# A nanobody against the head-tail joining protein of Endozoicomonas gorgoniicola

Our starting design is a nanobody whose three binding loops lie across strands of the head-tail joining protein from Endozoicomonas gorgoniicola. Structures here are computed, not measured, and every verdict on binding is a prediction from a modeled interface.

The target: MQDELNDLHQQVLATFGQPVSITQDNYSFETTGIISRELAATGFNDNVLQPVTVISLDRTLSVKRGCLIESGGQRWVIDRPLKDDGHLIVWNLHEDRS

The starting design: EVQLLESGGGLVQPGGSLRLSCAASGRTSSISIMAWFRQAPGKERELVSEIKPFGDTNYADSVKGRFTISRDNSKNTLYLQMNSLKPEDTAVYYCNAITLAFLGKSQYWGQGTLVTVSS

Folding the sequences together gives this model.
Amino acid sequence: MQDELNDLHQQVLATFGQPVSITQDNYSFETTGIISRELAATGFNDNVLQPVTVISLDRTLSVKRGCLIESGGQRWVIDRPLKDDGHLIVWNLHEDRS
Amino acid sequence: EVQLLESGGGLVQPGGSLRLSCAASGRTSSISIMAWFRQAPGKERELVSEIKPFGDTNYADSVKGRFTISRDNSKNTLYLQMNSLKPEDTAVYYCNAITLAFLGKSQYWGQGTLVTVSS
Repeated sequence: MQDELNDLHQQVLATFGQPVSITQDNYSFETTGIISRELAATGFNDNVLQPVTVISLDRTLSVKRGCLIESGGQRWVIDRPLKDDGHLIVWNLHEDRS
Repeated sequence: EVQLLESGGGLVQPGGSLRLSCAASGRTSSISIMAWFRQAPGKERELVSEIKPFGDTNYADSVKGRFTISRDNSKNTLYLQMNSLKPEDTAVYYCNAITLAFLGKSQYWGQGTLVTVSS
């Protein structure tokens, strides 16, 4: 059961995703992520949806706030998770200004 | 396609230590979880320990405090430091890797390395 659901989510990643590099400390890991702009509520006292850039990643990666995302010459930093369906986690991204 | 090759098994007395290695080769940049499993004669293969790409670890209760999993990403090598070994740790230990590449998720196994803990 879980393997079949994982196969479906891997097909979604393969269909809609793009190659990404995820870096924490001195280690880079290459995988697939879906980068998009979505409307999201960003906190406990924020009742207004805002357009944000997000990345959907396999939940087993266990990425953390502060990880660097690179794809297509663009760079972002992982912020907080916005959604978790048990297979993919949607993370908020901020532009990397450094 | 990832190939995994274990080493470091052998015969050791109770209370002794061993360090297992698993060298990964091939398309290793998409390896996410690496793990050690073990299988004793007549038993099902069981998870011993796992390590995620950014260092989070998990251990079976039976080995917590005695075994330490680690990963050297520059050498694409997984390690298992086994201390305070007991006869019940006797098993074939298998390296396992999961890739999350663009074309999907794949799982790879090594051939195994035998650990015997006996007087």

Numbering is sequential along each chain, with no antibody scheme. CDR1 runs beside target Phe29 and Glu30. CDR2 sets its Phe54 among target Ile22, Gln24, Tyr27, Phe29 and Val63, while CDR3 follows target Thr31 and Thr32. Each mutant is made from, and compared with, the working design, our best so far.

## S29T

S29T, in CDR1, ranks about level with the start. Binder Ser29 hydrogen-bonds to target Glu30, including backbone to backbone. Threonine retains a hydroxyl, but the mutant's placement is uncertain, and we keep serine.

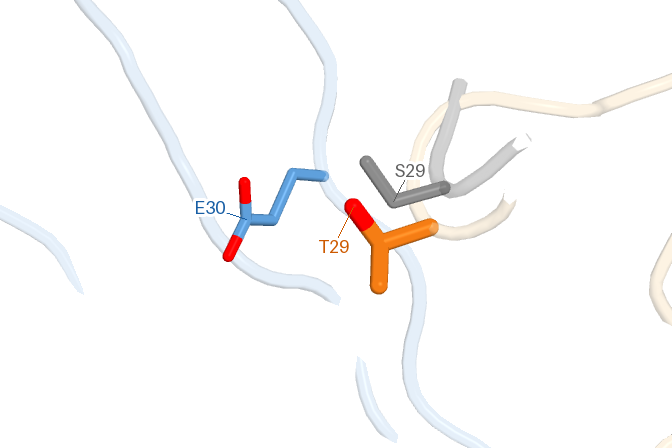
S29T beside target Glu30, with the old side chain gray, the new one orange and target residues blue. Dashes in these pictures mark polar contacts in a single prediction; the text counts only contacts that most of the models share.

## F54Y

F54Y, in CDR2, ranks worse. Tyrosine adds a hydroxyl to a ring in a largely nonpolar pocket. Burying that polar group may be costly, though no reliable pose confirms it.

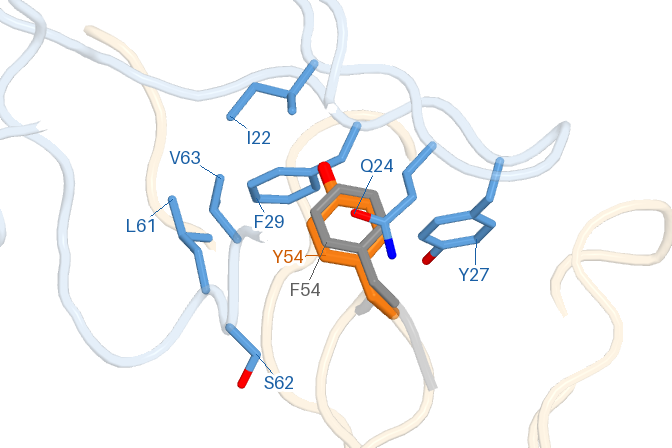
F54Y among target Ile22, Tyr27, Phe29 and Val63.

## I31L/F54Y/G104R

I31L/F54Y/G104R gives a predicted loss. Binder Ile31 only grazes target Tyr27 and Phe29, as Gly104 does target Gln10. The new contacts are unresolved, but F54Y loses alone and could suffice here.

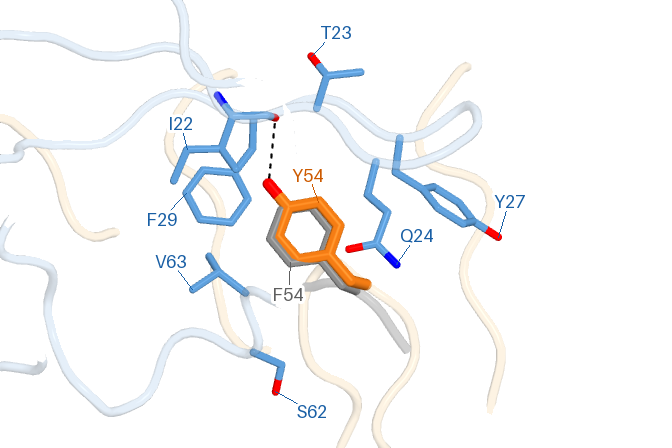
F54Y with target Ile22, Thr23, Gln24 and Phe29.

## F54V/L100I/G104W

With F54V/L100I/G104W, the design ranks worse. Valine probably underfills the pocket around binder Phe54. In CDR3, isoleucine replaces a leucine resting against target Asp58 and Leu61, and tryptophan adds bulk near target Gln10. Without a dependable pose, the cause stays open.

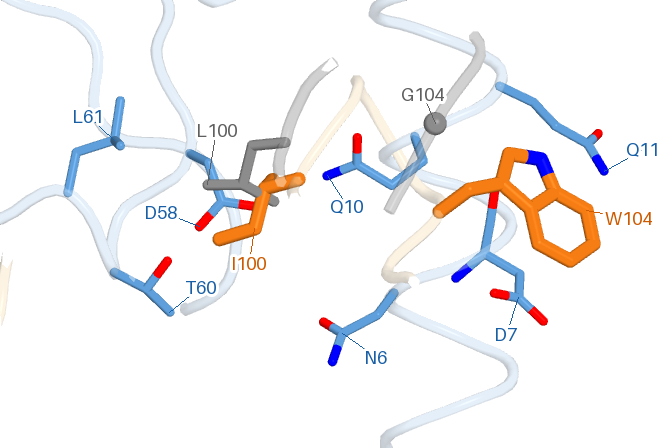
L100I and G104W laid onto the earlier pose, near target Gln10, Asp58 and Leu61.

## G104I

G104I alone is a predicted loss. Binder Gly104 hardly meets target Gln10, and the mutant cannot be placed reliably, so contacts offer no explanation. Perhaps a side chain branched beside the backbone restricts CDR3's shape.

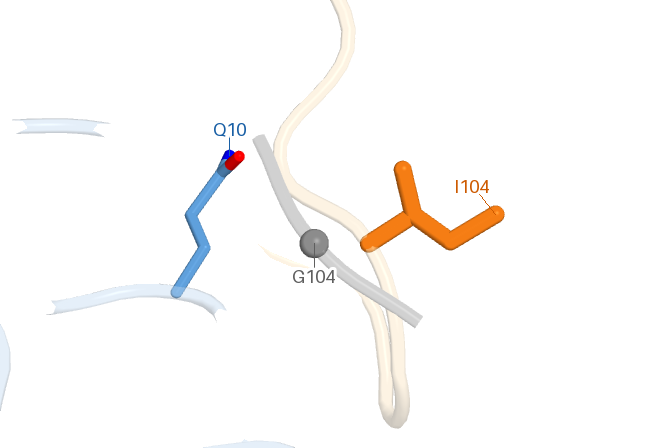
G104I next to target Gln10.

## F54Y/L100V/F102H

F54Y/L100V/F102H ranks worse. Besides repeating the pocket tyrosine, it shortens binder Leu100 and puts a more polar ring at Phe102, which lies against target Thr32. Its pose is uncertain, and any of these could contribute.

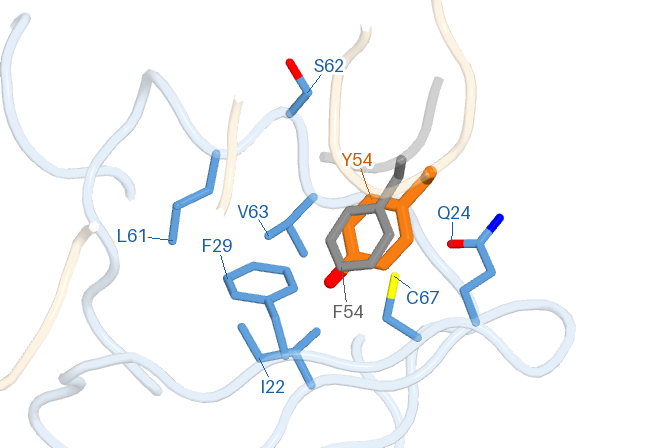
F54Y amid target Ile22, Phe29, Val63 and Cys67.

## S29N/S30L/D56T

For S29N/S30L/D56T, we see a predicted loss. Both binder serines hydrogen-bond to target Glu30, and CDR2's Asp56 forms a salt bridge with target Lys64. No clear pose emerges, but removing hydroxyls in CDR1 and a charge in CDR2 plausibly costs polar contacts.

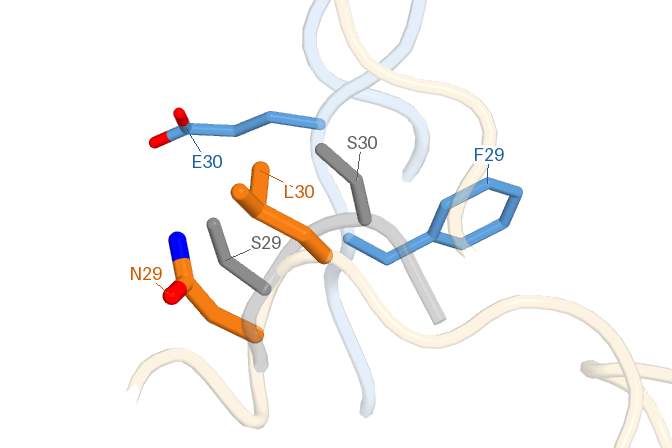
S29N and S30L beside target Phe29 and Glu30.

## S32G/D56A/L100K

S32G/D56A/L100K also ranks worse. The binder gives up Ser32's side chain against target Phe29 and the charge facing target Lys64, while lysine brings a charge toward nonpolar target Leu61. Each might hurt, but the new arrangement is unresolved.

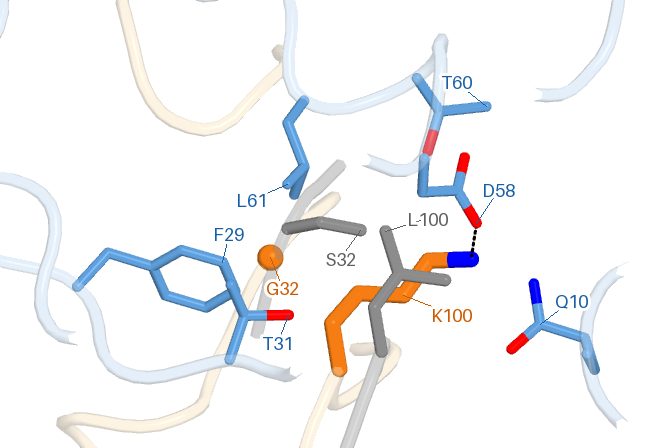
L100K and S32G with target Phe29, Asp58 and Leu61.

## F102L

F102L leaves the ranking essentially unchanged. In CDR3, leucine still leans on target Thr32, although the backbone hydrogen bond there disappears. The aromatic ring seems dispensable. We stay with the starting design.

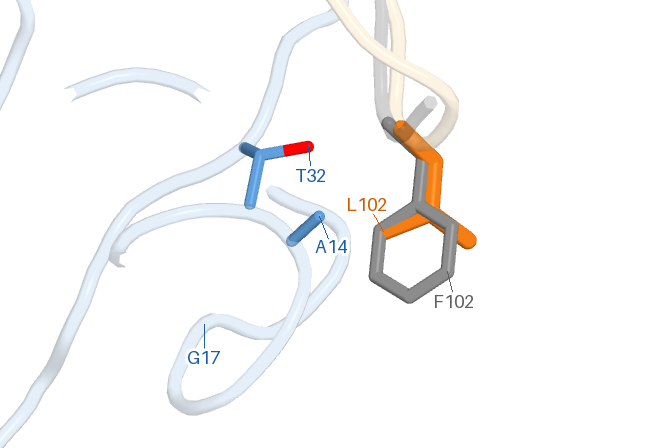
F102L near target Ala14, Gly17 and Thr32.

## D56Y/L100Y/F102Y

The tyrosines of D56Y/L100Y/F102Y bring a predicted loss. The binder can no longer form Asp56's salt bridge to target Lys64, and a ring replacing Leu100 may crowd target Asp58 and Leu61. The pose is too uncertain to tell.

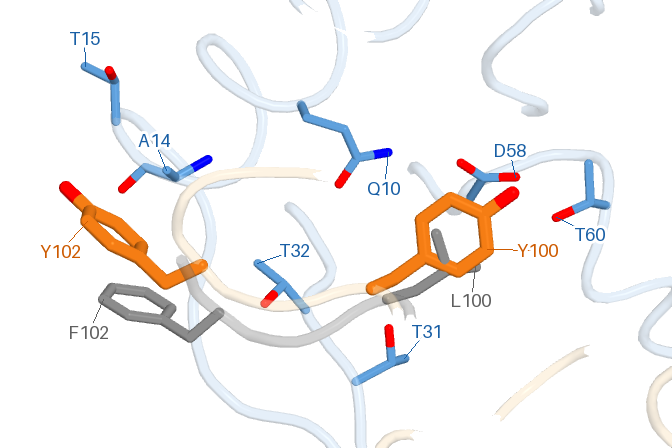
L100Y and F102Y laid onto the earlier pose, near target Ala14, Thr32 and Asp58.

## S32A/L100I/A101L

S32A/L100I/A101L ranks better and becomes the working design. Binder Ala32 keeps the contact with target Phe29. Ile100 retains leucine's contacts and adds a backbone-to-backbone hydrogen bond with target Thr32. Leu101 rests on target Thr31 and bonds through its backbone to target Thr32, which alanine merely brushed.

Elsewhere, binder Lys52 engages target Thr60, while binder Ser30 loses its bond to the backbone of target Glu30. Closer pairing of CDR3 with the strand may explain the gain, but no single substitution can claim it.

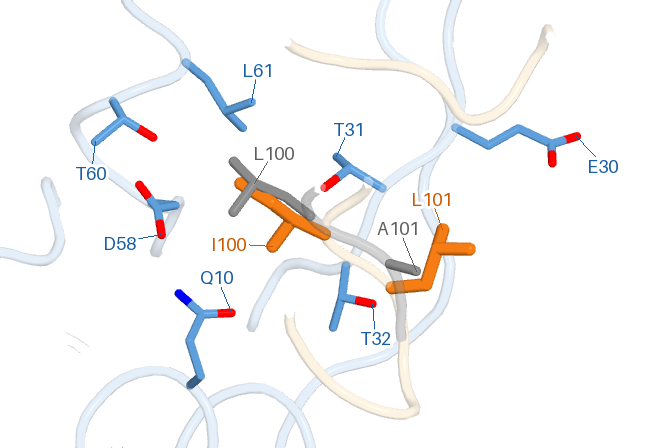
L100I and A101L along target Thr31, Thr32, Asp58 and Leu61.

## A32V

A32V, in CDR1, ranks worse. Valine reaches target Leu61 as well as Phe29, yet binder Lys52 loses its hold on target Thr60. The extra bulk may nudge neighboring CDR2 out of position.

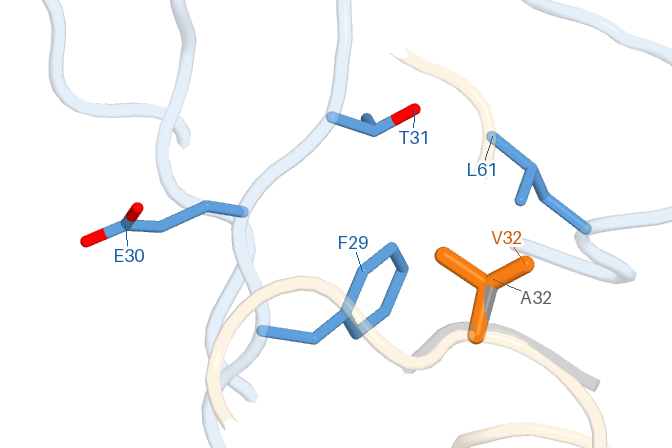
A32V with target Phe29 and Leu61.

## S30N/F54L/I100Y

S30N/F54L/I100Y produces a large predicted loss. It alters the binder serine facing target Glu30, removes the pocket's aromatic ring, and adds a ring where Ile100 meets target Asp58 and Leu61. No trustworthy pose results; disturbing both packing sites together may be the reason.

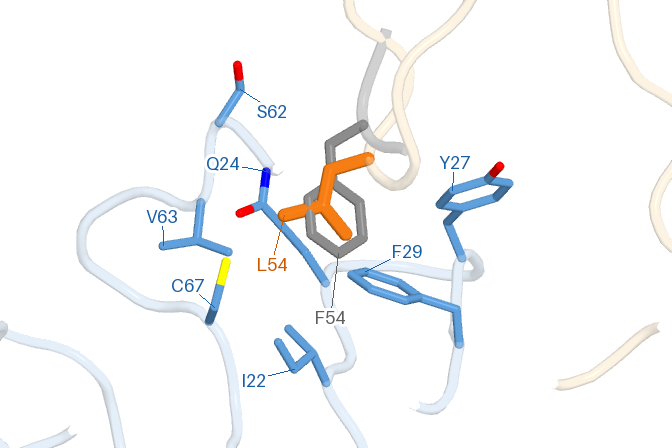
F54L among target Ile22, Tyr27, Phe29 and Cys67.

## F102K

F102K yields a predicted gain, and we carry it forward. Phenylalanine here made a backbone hydrogen bond to target Thr32. Lysine instead lies against target Ala14 and hydrogen-bonds to the backbones of target Ala14 and Gly17. A flexible chain ending in an amine probably suits the carbonyls near this helix's end.

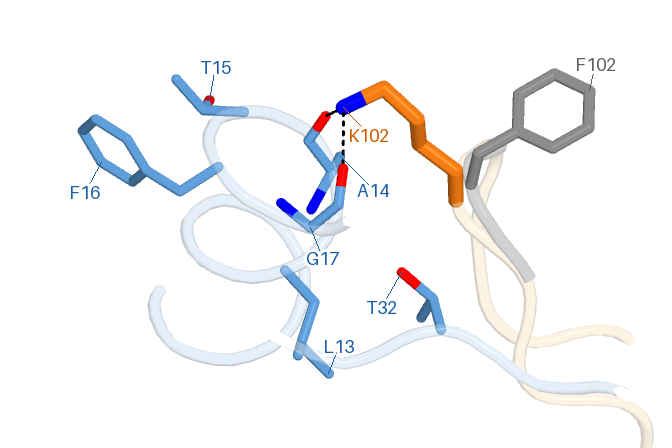
F102K near target Ala14, Gly17 and Thr32.

## A32L

A32L ranks far worse. Leucine adds target Thr31 and Leu61 to alanine's contact with target Phe29. However, hydrogen bonds vanish from binder Ile31 to target Tyr27 and from binder Lys52 to target Thr60. As with valine, more local contact seems to come at the expense of the surrounding fit.

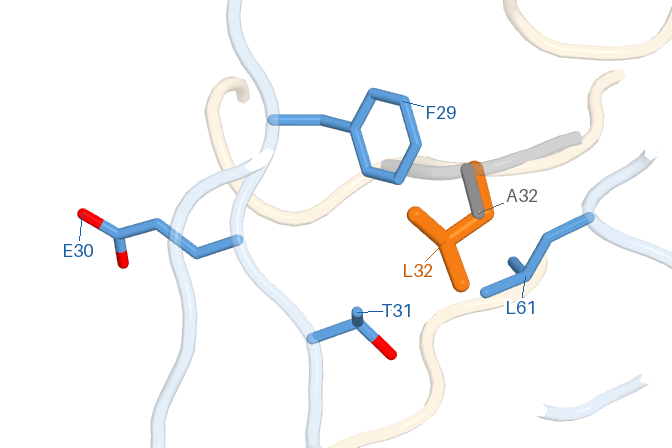
A32L with target Phe29, Thr31 and Leu61.

## S29Q/S30K/K102L

S29Q/S30K/K102L comes out as a predicted loss. Binder Gln29 keeps the backbone pairing with target Glu30, and Lys30 adds a salt bridge to it. Binder Leu102 touches target Ala14 and Gly17 but lacks lysine's hydrogen bonds, and binder Ile31 loses its bond to target Tyr27. Those losses may outweigh the new bridge.

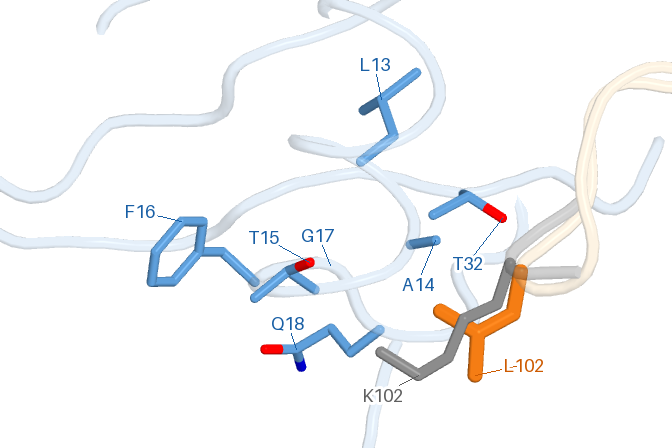
K102L beside target Ala14, Gly17 and Thr32.

## I31L/P53A/D56P

I31L/P53A/D56P ranks worse. Binder Leu31 lacks isoleucine's backbone bond to target Tyr27. In CDR2, Ala53 keeps target Phe29 but no longer reaches target Leu61, and Pro56 trades the salt bridge for a touch on target Ser62. Moving a proline may also reshape the loop.

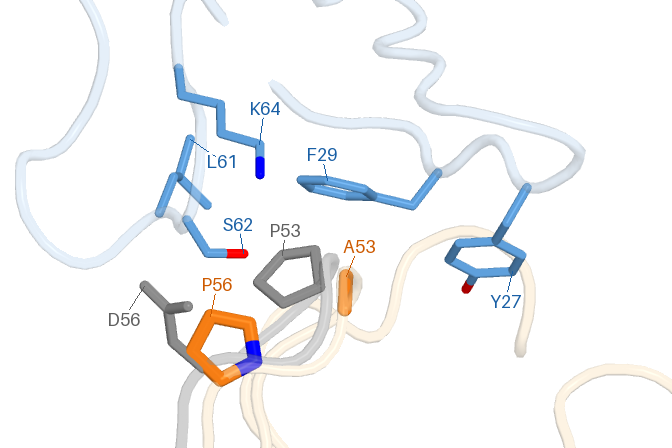
P53A and D56P with target Phe29, Leu61, Ser62 and Lys64.

## L103F/G104R/Q107H

L103F/G104R/Q107H, all in CDR3, ranks better and is carried forward. Binder Leu103 had no lasting contact, whereas Phe103 spreads over target Leu13, Thr32, Gly33, Ile34 and Leu88. Arg104 settles against target Gln10, and His107, like the glutamine before it, makes no consistent contact.

Binder Ile100 loses its backbone pairing with target Thr32, and Lys102 leaves target Ala14 while gaining a backbone bond to target Thr32. Covering a largely hydrophobic patch plausibly outweighs the losses, though Phe103 is never tested alone.

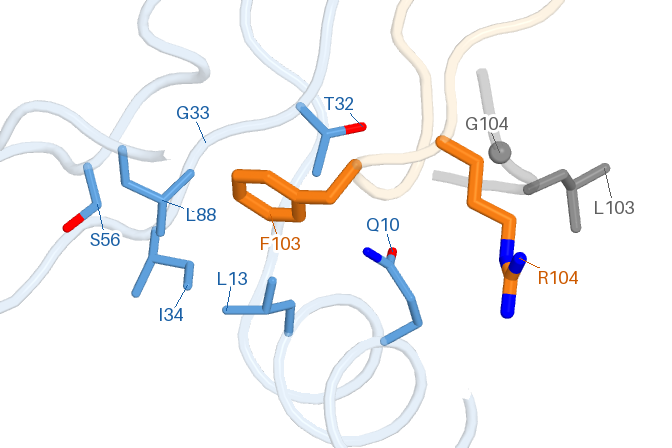
L103F and G104R near target Gln10, Leu13, Ile34 and Leu88, with the old binder laid onto the new pose.

## S29A/F54P/D56N

S29A/F54P/D56N registers a predicted loss. Binder Ala29 preserves the backbone bond to target Glu30. Pro54, however, meets only target Gln24 and Lys64, and Asn56 replaces the salt bridge with a hydrogen bond to target Ser62. The vacated pocket and missing charge are the likely costs.

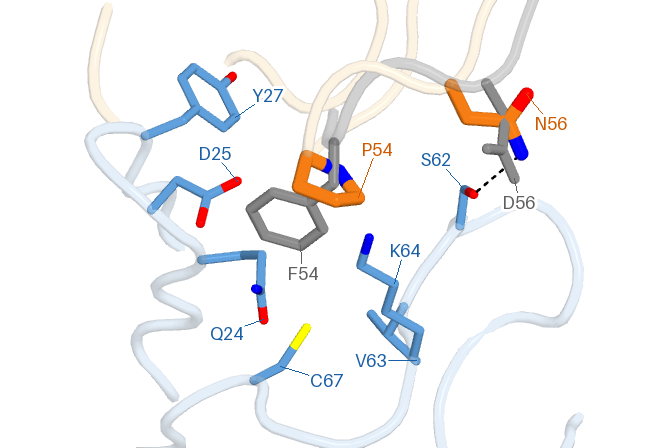
F54P and D56N near target Gln24, Ser62 and Lys64.

## The final design and what the target wants

The best design overall carries S32A/L100I/A101L/F102K/L103F/G104R/Q107H. It ranks far better than the start, with moderate confidence in its predicted interface.

Its sequence: EVQLLESGGGLVQPGGSLRLSCAASGRTSSIAIMAWFRQAPGKERELVSEIKPFGDTNYADSVKGRFTISRDNSKNTLYLQMNSLKPEDTAVYYCNAITILKFRKSHYWGQGTLVTVSS

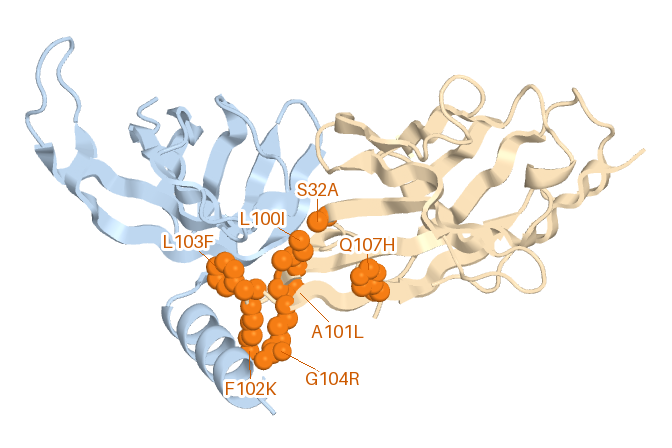
The final complex, target pale blue and binder pale orange, with side chains that differ from the start as orange spheres.

In CDR2, the predictions favor Phe54 in the pocket lined by target Ile22, Tyr27 and Phe29, supported by Pro53 and by Lys52 against target Thr60 and Ser62. They also appear to favor Asp56 opposite target Lys64, although it only ever changes alongside other positions. In CDR1, they favor a small residue such as alanine at 32, with position 29 paired through its backbone to target Glu30.

In CDR3, the favored combination has aliphatic Ile100 and Leu101 along target Thr31, a flexible hydrogen-bond donor in Lys102, and aromatic Phe103 over target Leu13, Ile34 and Leu88. Of these, only lysine's gain is isolated.

On the binder, the predictions argue against bulk at 32, tyrosine at 54 and isoleucine at 104. Less directly, they discourage smaller residues at 54, tyrosine or lysine at 100, and losing the charge at 56. An added contact is worth judging by what happens to its neighbors.